# Editing a nanobody against a helical face of a hybrid histidine kinase

A helical surface that mixes hydrocarbon and charge poses a chemical problem: a binder has to cover the nonpolar side chains without stranding the polar ones away from water. The site here, on a multi-sensor hybrid histidine kinase from Pseudomonadota, was such a surface, with leucine, isoleucine, valine and proline lying among glutamates and an arginine. Every structure was a prediction, and every effect came from comparing modelled interfaces, with nothing measured.

Target sequence, possibly a single domain of the protein: MSDADLNLLPLIDDEVIVELRDVMEDGFAELINIFLQDLPVQIEQLQGAIAQGNADDLYRVAHKLKSGCGSIGAPRLTELVRRLEQAGRQKTLEGAVELLRQAETVAGETVAGLQAQLN

Starting nanobody: QVQLQESGGGLVQAGGSLRVSCAASGRTFGIRTRAWFRQAPGKEREFLAAMGVFGNTLYGDSVRGRFTISRDYAKNSVDLQLDGLRPEDTAVYYCAASTSTTISSSLKDYDYWGQGTQVTVSS

The predicted pose of the binder on its target:
Amino acid sequence: MSDADLNLLPLIDDEVIVELRDVMEDGFAELINIFLQDLPVQIEQLQGAIAQGNADDLYRVAHKLKSGCGSIGAPRLTELVRRLEQAGRQKTLEGAVELLRQAETVAGETVAGLQAQLN
Amino acid sequence: QVQLQESGGGLVQAGGSLRVSCAASGRTFGIRTRAWFRQAPGKEREFLAAMGVFGNTLYGDSVRGRFTISRDYAKNSVDLQLDGLRPEDTAVYYCAASTSTTISSSLKDYDYWGQGTQVTVSS
């Protein structure tokens, strides 16, 4: 899957957001804020895993983050994190630095998109 | 405690380049932003560049286009590439860090500071 295919994915999936609002009701803002508070921590953990060459940690952190991103309706970030998860699972850290750099950028854009949902 | 260690300073001829690195050690959990400042003799500390956890950057006006901040993922360091160096770039270069994800050019927003690395640019 190419980088061009990544750009076909939206930053925020509006259908997931609508469903979350319906399901969570008054809890919607709390769910978004918990994700926003956790995201920088998980990025730091990915940075550490890559710096240490720890493929198992890369897999485990990326796996957890992937689930969170999918649940919050962030498909572009989900796909980048899925690729990081695969790199960790297959112990192929070649290219993982570039994937993380891209994930950092998309995470920042995703943060802005999710914050807009709280207004 | 967080400890910041700068490296890569030294003596270089005008027009030359250096790369300075900022490694963090100790209890680094929650360090979200790292920045570079410099201080020439008799002058105030000057903001150069900052990088946040999401790869977002901010540059000081005087160095934009000449200095480049980046993350070295192998070392998990934040580095500043110093290109086109001039004698007026001679200073102690300091790494600073913050727990905020918001990047800032203000000295007071950084809680952790390194000891500095000397960069000297000869004519």
């Amino acid at each position: 899957m190419s980088d061009a295919d990544l750009n076909l994915l939206p930053l925020i999936d509006d259908e997931v957001i609508v469903e979350l609002r319906d399901v969570m009701e008054d809890g919607f803002a709390e769910l978004i804020n918990i994700f926003l508070q956790d995201l920088p921590v998980q990025i730091e953990q990915l940075q550490g895993a890559i710096a240490q060459g720890n493929a198992d940690d890369l897999y485990r952190v990326a796996h957890k983050l992937k689930s969170g991103c999918g649940s919050i309706g962030a498909p572009r970030l989900t796909e980048l994190v899925r690729r990081l998860e695969q790199a960790g699972r297959q112990k192929t850290l070649e290219g993982a630095v570039e994937l993380l750099r891209q994930a950092e950028t998309v995470a920042g854009e995703t943060v802005a998109g999710l914050q807009a949902q709280l207004n | 405690q967080v400890q910041l260690q700068e490296s890569g300073g030294g003596l270089v001829q005008a027009g030359g380049s250096l790369r300075v690195s900022c490694a963090a050690s100790g209890r680094t959990f929650g360090i979200r932003t790292r920045a570079w400042f410099r201080q020439a003799p008799g002058k105030e500390r000057e903001f150069l560049a900052a990088m946040g956890v999401f790869g977002n950057t901010l540059y000081g006006d005087s160095v934009r286009g000449r200095f480049t901040i980046s993350r070295d993922y192998a070392k998990n360091s934040v580095d500043l590439q110093l290109d086109g160096l001039r004698p007026e770039d001679t200073a102690v270069y300091y790494c600073a860090a913050s727990t905020s994800t918001t990047i800032s050019s203000s000295l007071k927003d950084y809680d952790y500071w390194g000891q500095g690395t000397q960069v000297t640019v000869s004519s």

Residues are numbered sequentially along each chain, without an antibody numbering scheme.

In the starting model, the nanobody's CDR1 lay along target P40, V41 and E44. CDR2 covered a largely nonpolar patch running from L39 and I43 to V111, and CDR3 touched P40. The framework also took part, with R71 against target Q47 and Y73 against V97, L100, R101 and E104. This design served as the first lead.

## G30D/V53P

Combining G30D in CDR1 with V53P in CDR2 sharply reduced predicted binding. Binder G30 had made a backbone hydrogen bond to target E44, and V53 had rested on target I43, but the mutant could not be placed reliably. Aspartate could repel E44, and proline restricts the backbone, so either edit might have been responsible.

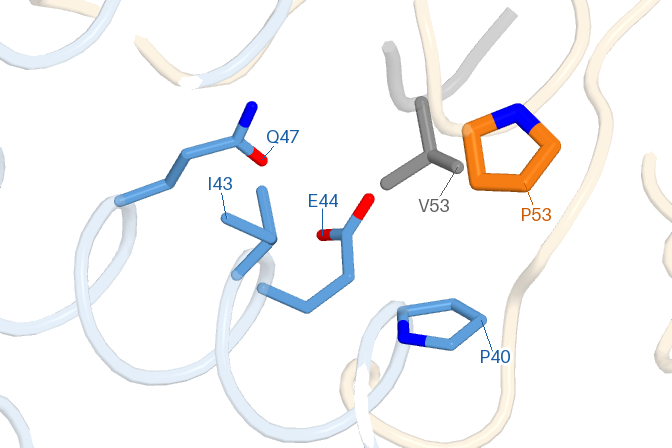
The V53P edit near target P40, I43, E44 and Q47, with the old side chain gray, the new one orange and target residues blue. Throughout, dashed lines are the polar contacts of just the one model drawn; some don't hold up in repeat predictions, and the text doesn't count them.

## G30D/T101I

The predicted effect of G30D with the CDR3 edit T101I was strongly negative. Binder T101 had lain against target P40, a contact that isoleucine might in principle suit. With no trustworthy pose, however, the isoleucine could not be judged apart from the aspartate.

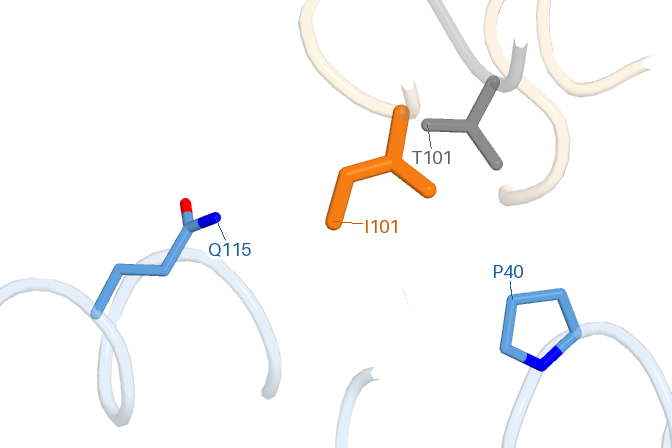
The T101I edit, with target P40 and Q115.

## G30D/F54W

Predicted affinity also fell steeply for G30D/F54W. Binder F54, in CDR2, had covered target L39, P40, A107, G108 and V111, and the mutant's binding mode was uncertain. Tryptophan may have been too bulky, but G30D was common to these failures and was the simpler suspect.

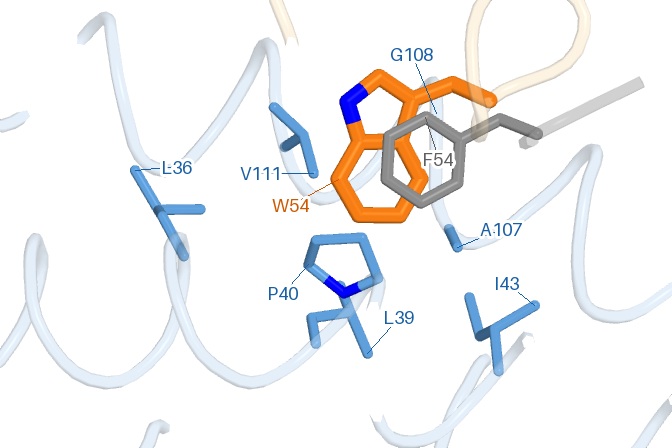
The F54W edit among target L36, L39, P40, I43, A107, G108 and V111.

## F29S

F29S, in CDR1, left predicted binding essentially unchanged. The phenylalanine had leaned on target V41, whereas the serine only grazed E44. Losing a whole aromatic ring at so little cost suggested that this contact was peripheral. The starting design remained the current lead.

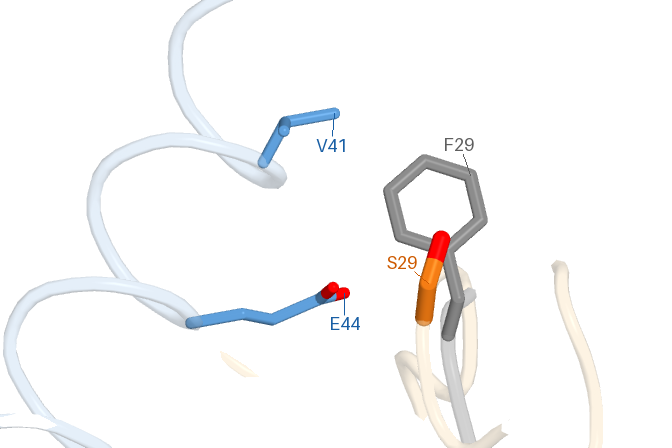
The F29S edit beside target V41 and E44.

## G30S

With G30S alone, predicted binding was greatly reduced. The glycine's backbone hydrogen bond to target E44 gave way to a complex with no dependable orientation. Serine is small and neutral, so charge repulsion was not needed to upset this position. The loop probably required a backbone conformation, or a closeness of approach, that glycine allows best.

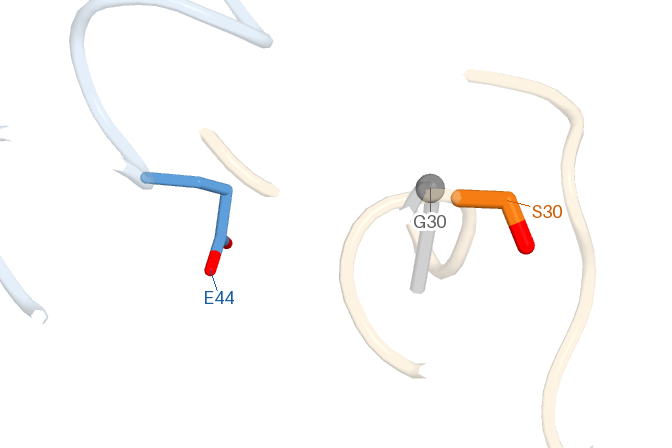
The G30S edit next to target E44.

## R32Y/T99S

Predicted affinity increased with R32Y in CDR1 and T99S in CDR3. Binder R32 had lain on target P40 and formed a salt bridge with E44; the tyrosine gave up that bridge and packed against both residues. Position 99 made no persistent target contact as either threonine or serine. An aromatic ring suits a proline neighbour, although this mutant alone could not apportion the gain. Both edits were carried forward in the current lead.

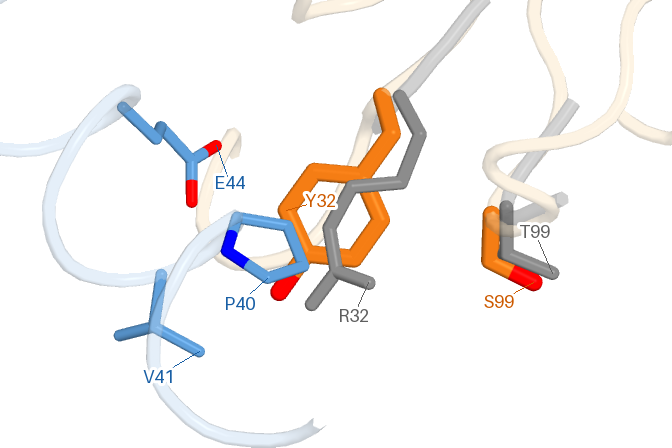
The R32Y/T99S mutant, with target P40, V41 and E44.

## F29K

On this background, F29K reduced predicted binding. Like the earlier serine, the lysine lost the contact with target V41 and only brushed E44, forming no salt bridge. The contacts did not explain why lysine cost more than serine. The phenylalanine stayed.

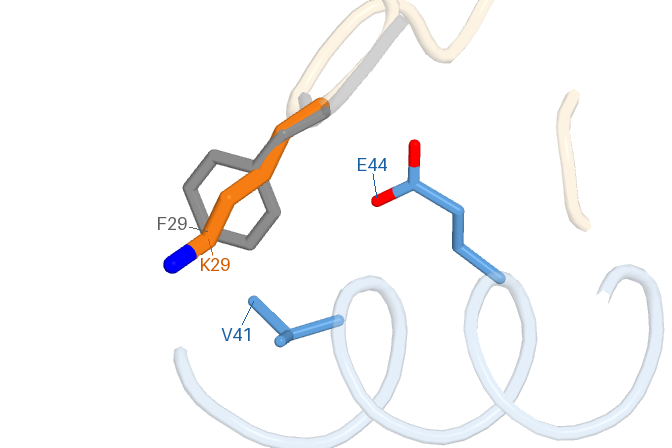
The F29K edit beside target V41 and E44.

## Y32R

The reversion Y32R had a negative predicted effect. Arginine kept the contact with target P40 and recovered its salt bridge to E44, yet did less well than tyrosine. Because S99 was retained, this comparison isolated the benefit of Y32. A plausible reading is that a rigid ring on the helix was worth more than a flexible ion pair competing with water.

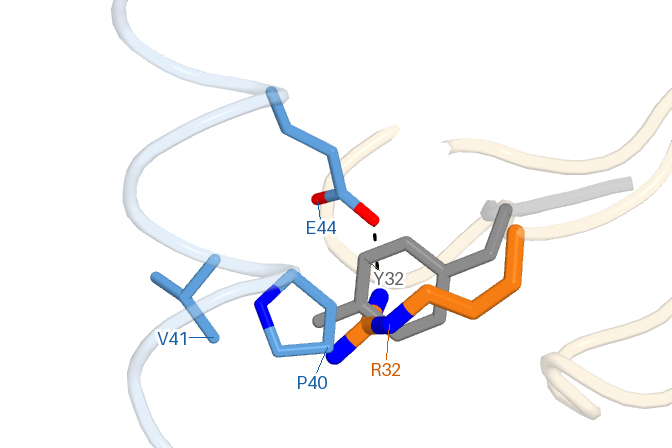
The Y32R edit near target P40, V41 and E44.

## F54Y

Predicted binding was improved by F54Y in CDR2. The ring still covered target L39, A107, G108 and V111, but exchanged its contact with P40 for one with I43. No hydrogen bond was evident for the new hydroxyl, so the gain may have come from better seating of the ring in this nonpolar patch. The mutant became the current lead, carrying R32Y/F54Y/T99S.

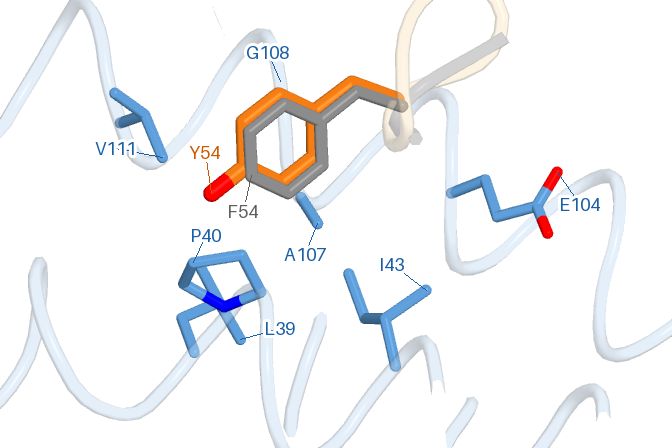
The F54Y edit among target L39, P40, I43, E104, A107, G108 and V111.

## G30F

G30F caused a large decrease in predicted affinity. The phenylalanine reached target V41, but the backbone hydrogen bond to E44 was lost and the nanobody shifted on the target. Together with the serine and aspartate mutants, this suggested that position 30 had little tolerance for a side chain, whatever its chemistry.

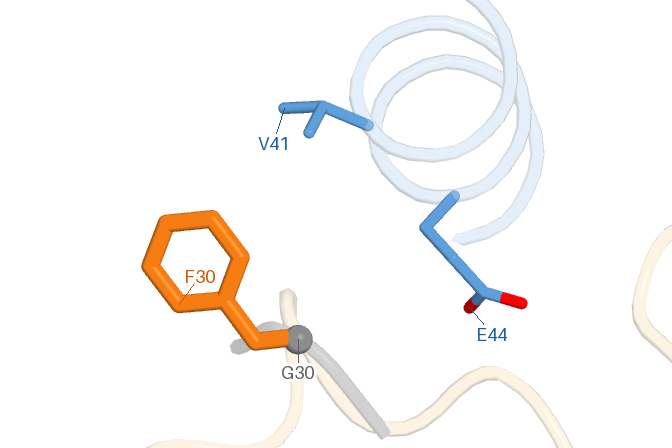
The G30F edit, with target V41 and E44.

## Y54F/I103T

For Y54F with the CDR3 edit I103T, the predicted effect was strongly negative. The ring at binder position 54 left target I43 and returned to P40, while neither residue at 103 made a lasting target contact. Undoing F54Y presumably explained part of the loss. I103T might have disturbed the loop's own packing, but it was not tested alone.

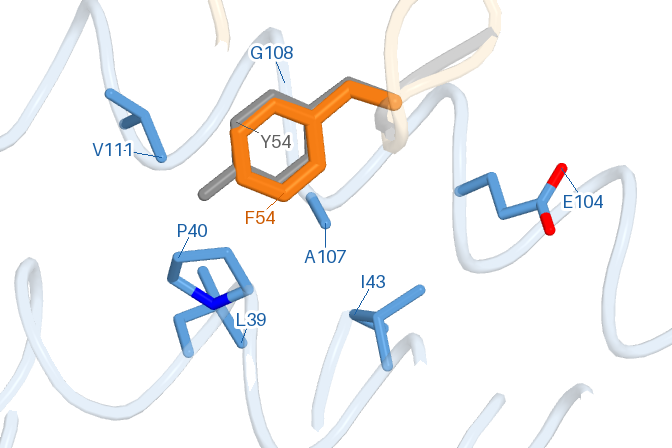
The Y54F edit among target L39, P40, I43, E104, A107, G108 and V111.

## Y54F/N56D

Pairing Y54F with N56D, also in CDR2, markedly reduced predicted binding. The phenylalanine again traded target I43 for P40, and position 56 had no stable target contact before or after. An added negative charge could be unwelcome near a site bearing glutamates, though the contacts gave no direct evidence of that.

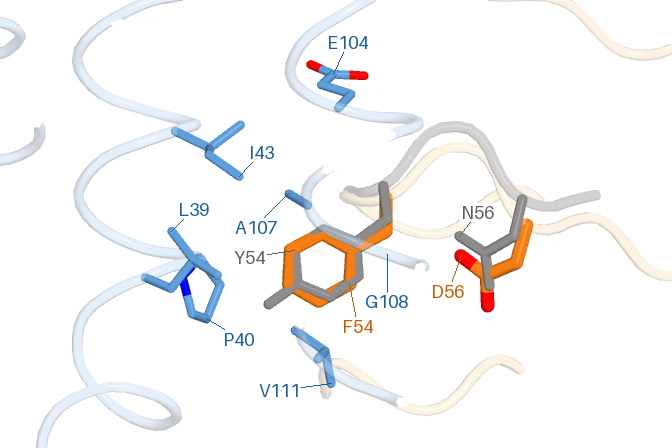
The Y54F/N56D mutant, with target L39, P40, I43, E104, A107, G108 and V111.

## I31V

I31V, in CDR1, made no appreciable difference to predicted affinity. Both residues formed a backbone hydrogen bond to target E44, an interaction that trimming one carbon from the side chain would be expected to spare. The current lead kept I31.

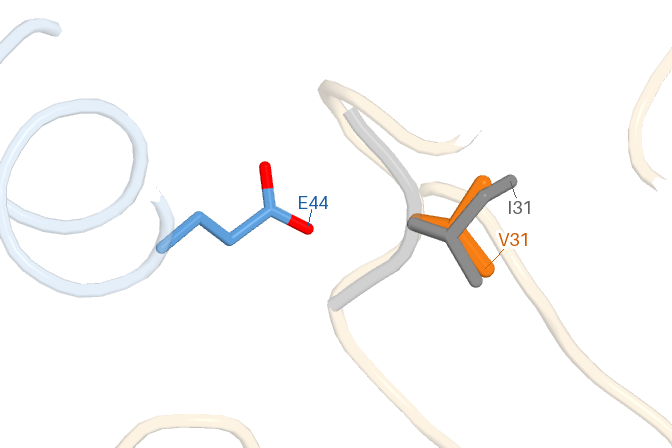
The I31V edit next to target E44.

## Y54F/T101V

Predicted affinity decreased substantially with Y54F/T101V. In CDR3, valine preserved the threonine's contact with target P40, while the ring at 54 once more moved from I43 to P40. Removing the threonine hydroxyl evidently did not compensate for losing the tyrosine, and its own effect remained unresolved.

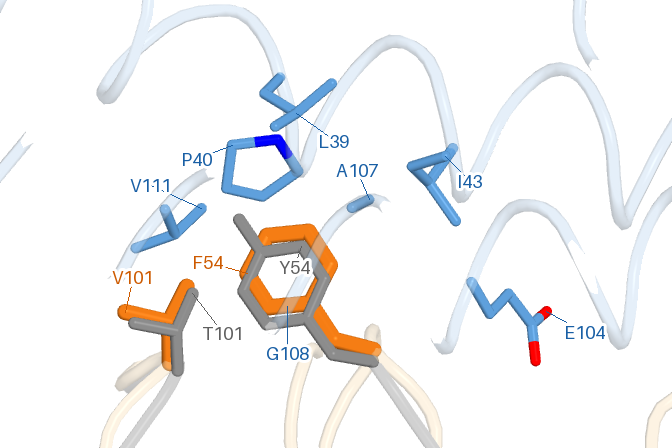
The Y54F/T101V mutant, with target L39, P40, I43, E104, A107, G108 and V111.

## Y32R/V53P

Y32R/V53P left predicted binding severely reduced. In the current lead, binder Y32 lay on target P40 and V41, and V53 on I43; the mutant had no credible pose. Y32R alone had cost less and kept its pose on the earlier lead, which cast suspicion on the proline as a distortion of CDR2. V53P was never isolated, however.

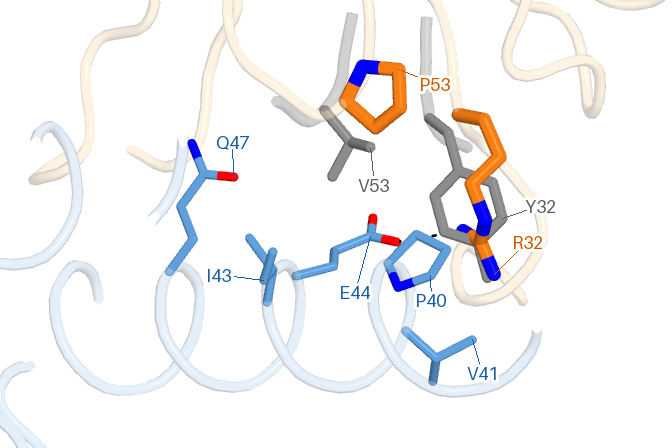
The Y32R/V53P mutant, with target P40, V41, I43, E44 and Q47.

## The R32Y/F54Y/T99S design

The best design overall carried R32Y/F54Y/T99S. Its predicted binding was improved over the start, and its interface was modelled with confidence.

Final sequence: QVQLQESGGGLVQAGGSLRVSCAASGRTFGIYTRAWFRQAPGKEREFLAAMGVYGNTLYGDSVRGRFTISRDYAKNSVDLQLDGLRPEDTAVYYCAASSSTTISSSLKDYDYWGQGTQVTVSS

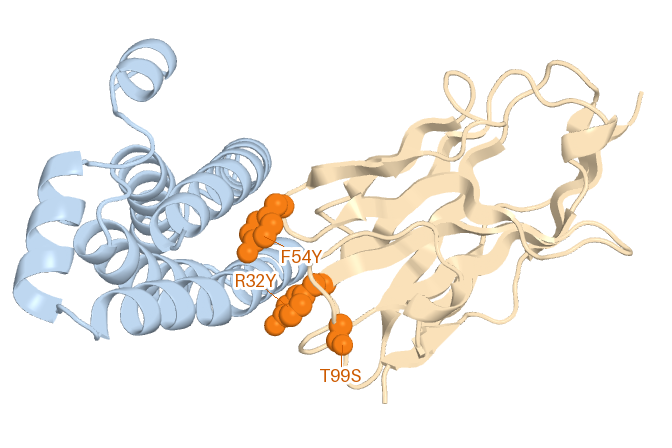
The whole final complex, with the target pale blue, the binder pale orange and the side chains that differ from the start as orange spheres.

## What this target wants from a binder

The predictions favored aromatic packing on the helices, with backbone hydrogen bonds satisfying target E44. Binder position 32 did better with tyrosine over target P40 and V41 than with a salt-bridging arginine. Position 54 did better with tyrosine than phenylalanine against L39, I43, A107, G108 and V111. Position 30 needed glycine, while its neighbour at 31 accepted isoleucine or valine.

Binder V53 on target I43 and T101 on P40 supplied smaller contacts, and no mutant that changed them did well, though each carried another edit. Framework R71 on target Q47 and Y73, which packed on V97, L100 and R101 and hydrogen-bonded to E104, completed the interface but were never varied. T99S came along without a demonstrated benefit.

On these predictions, the things to avoid are a side chain at binder position 30, lysine at 29 (where serine was tolerated), the loss of either new tyrosine and, more tentatively, proline at 53.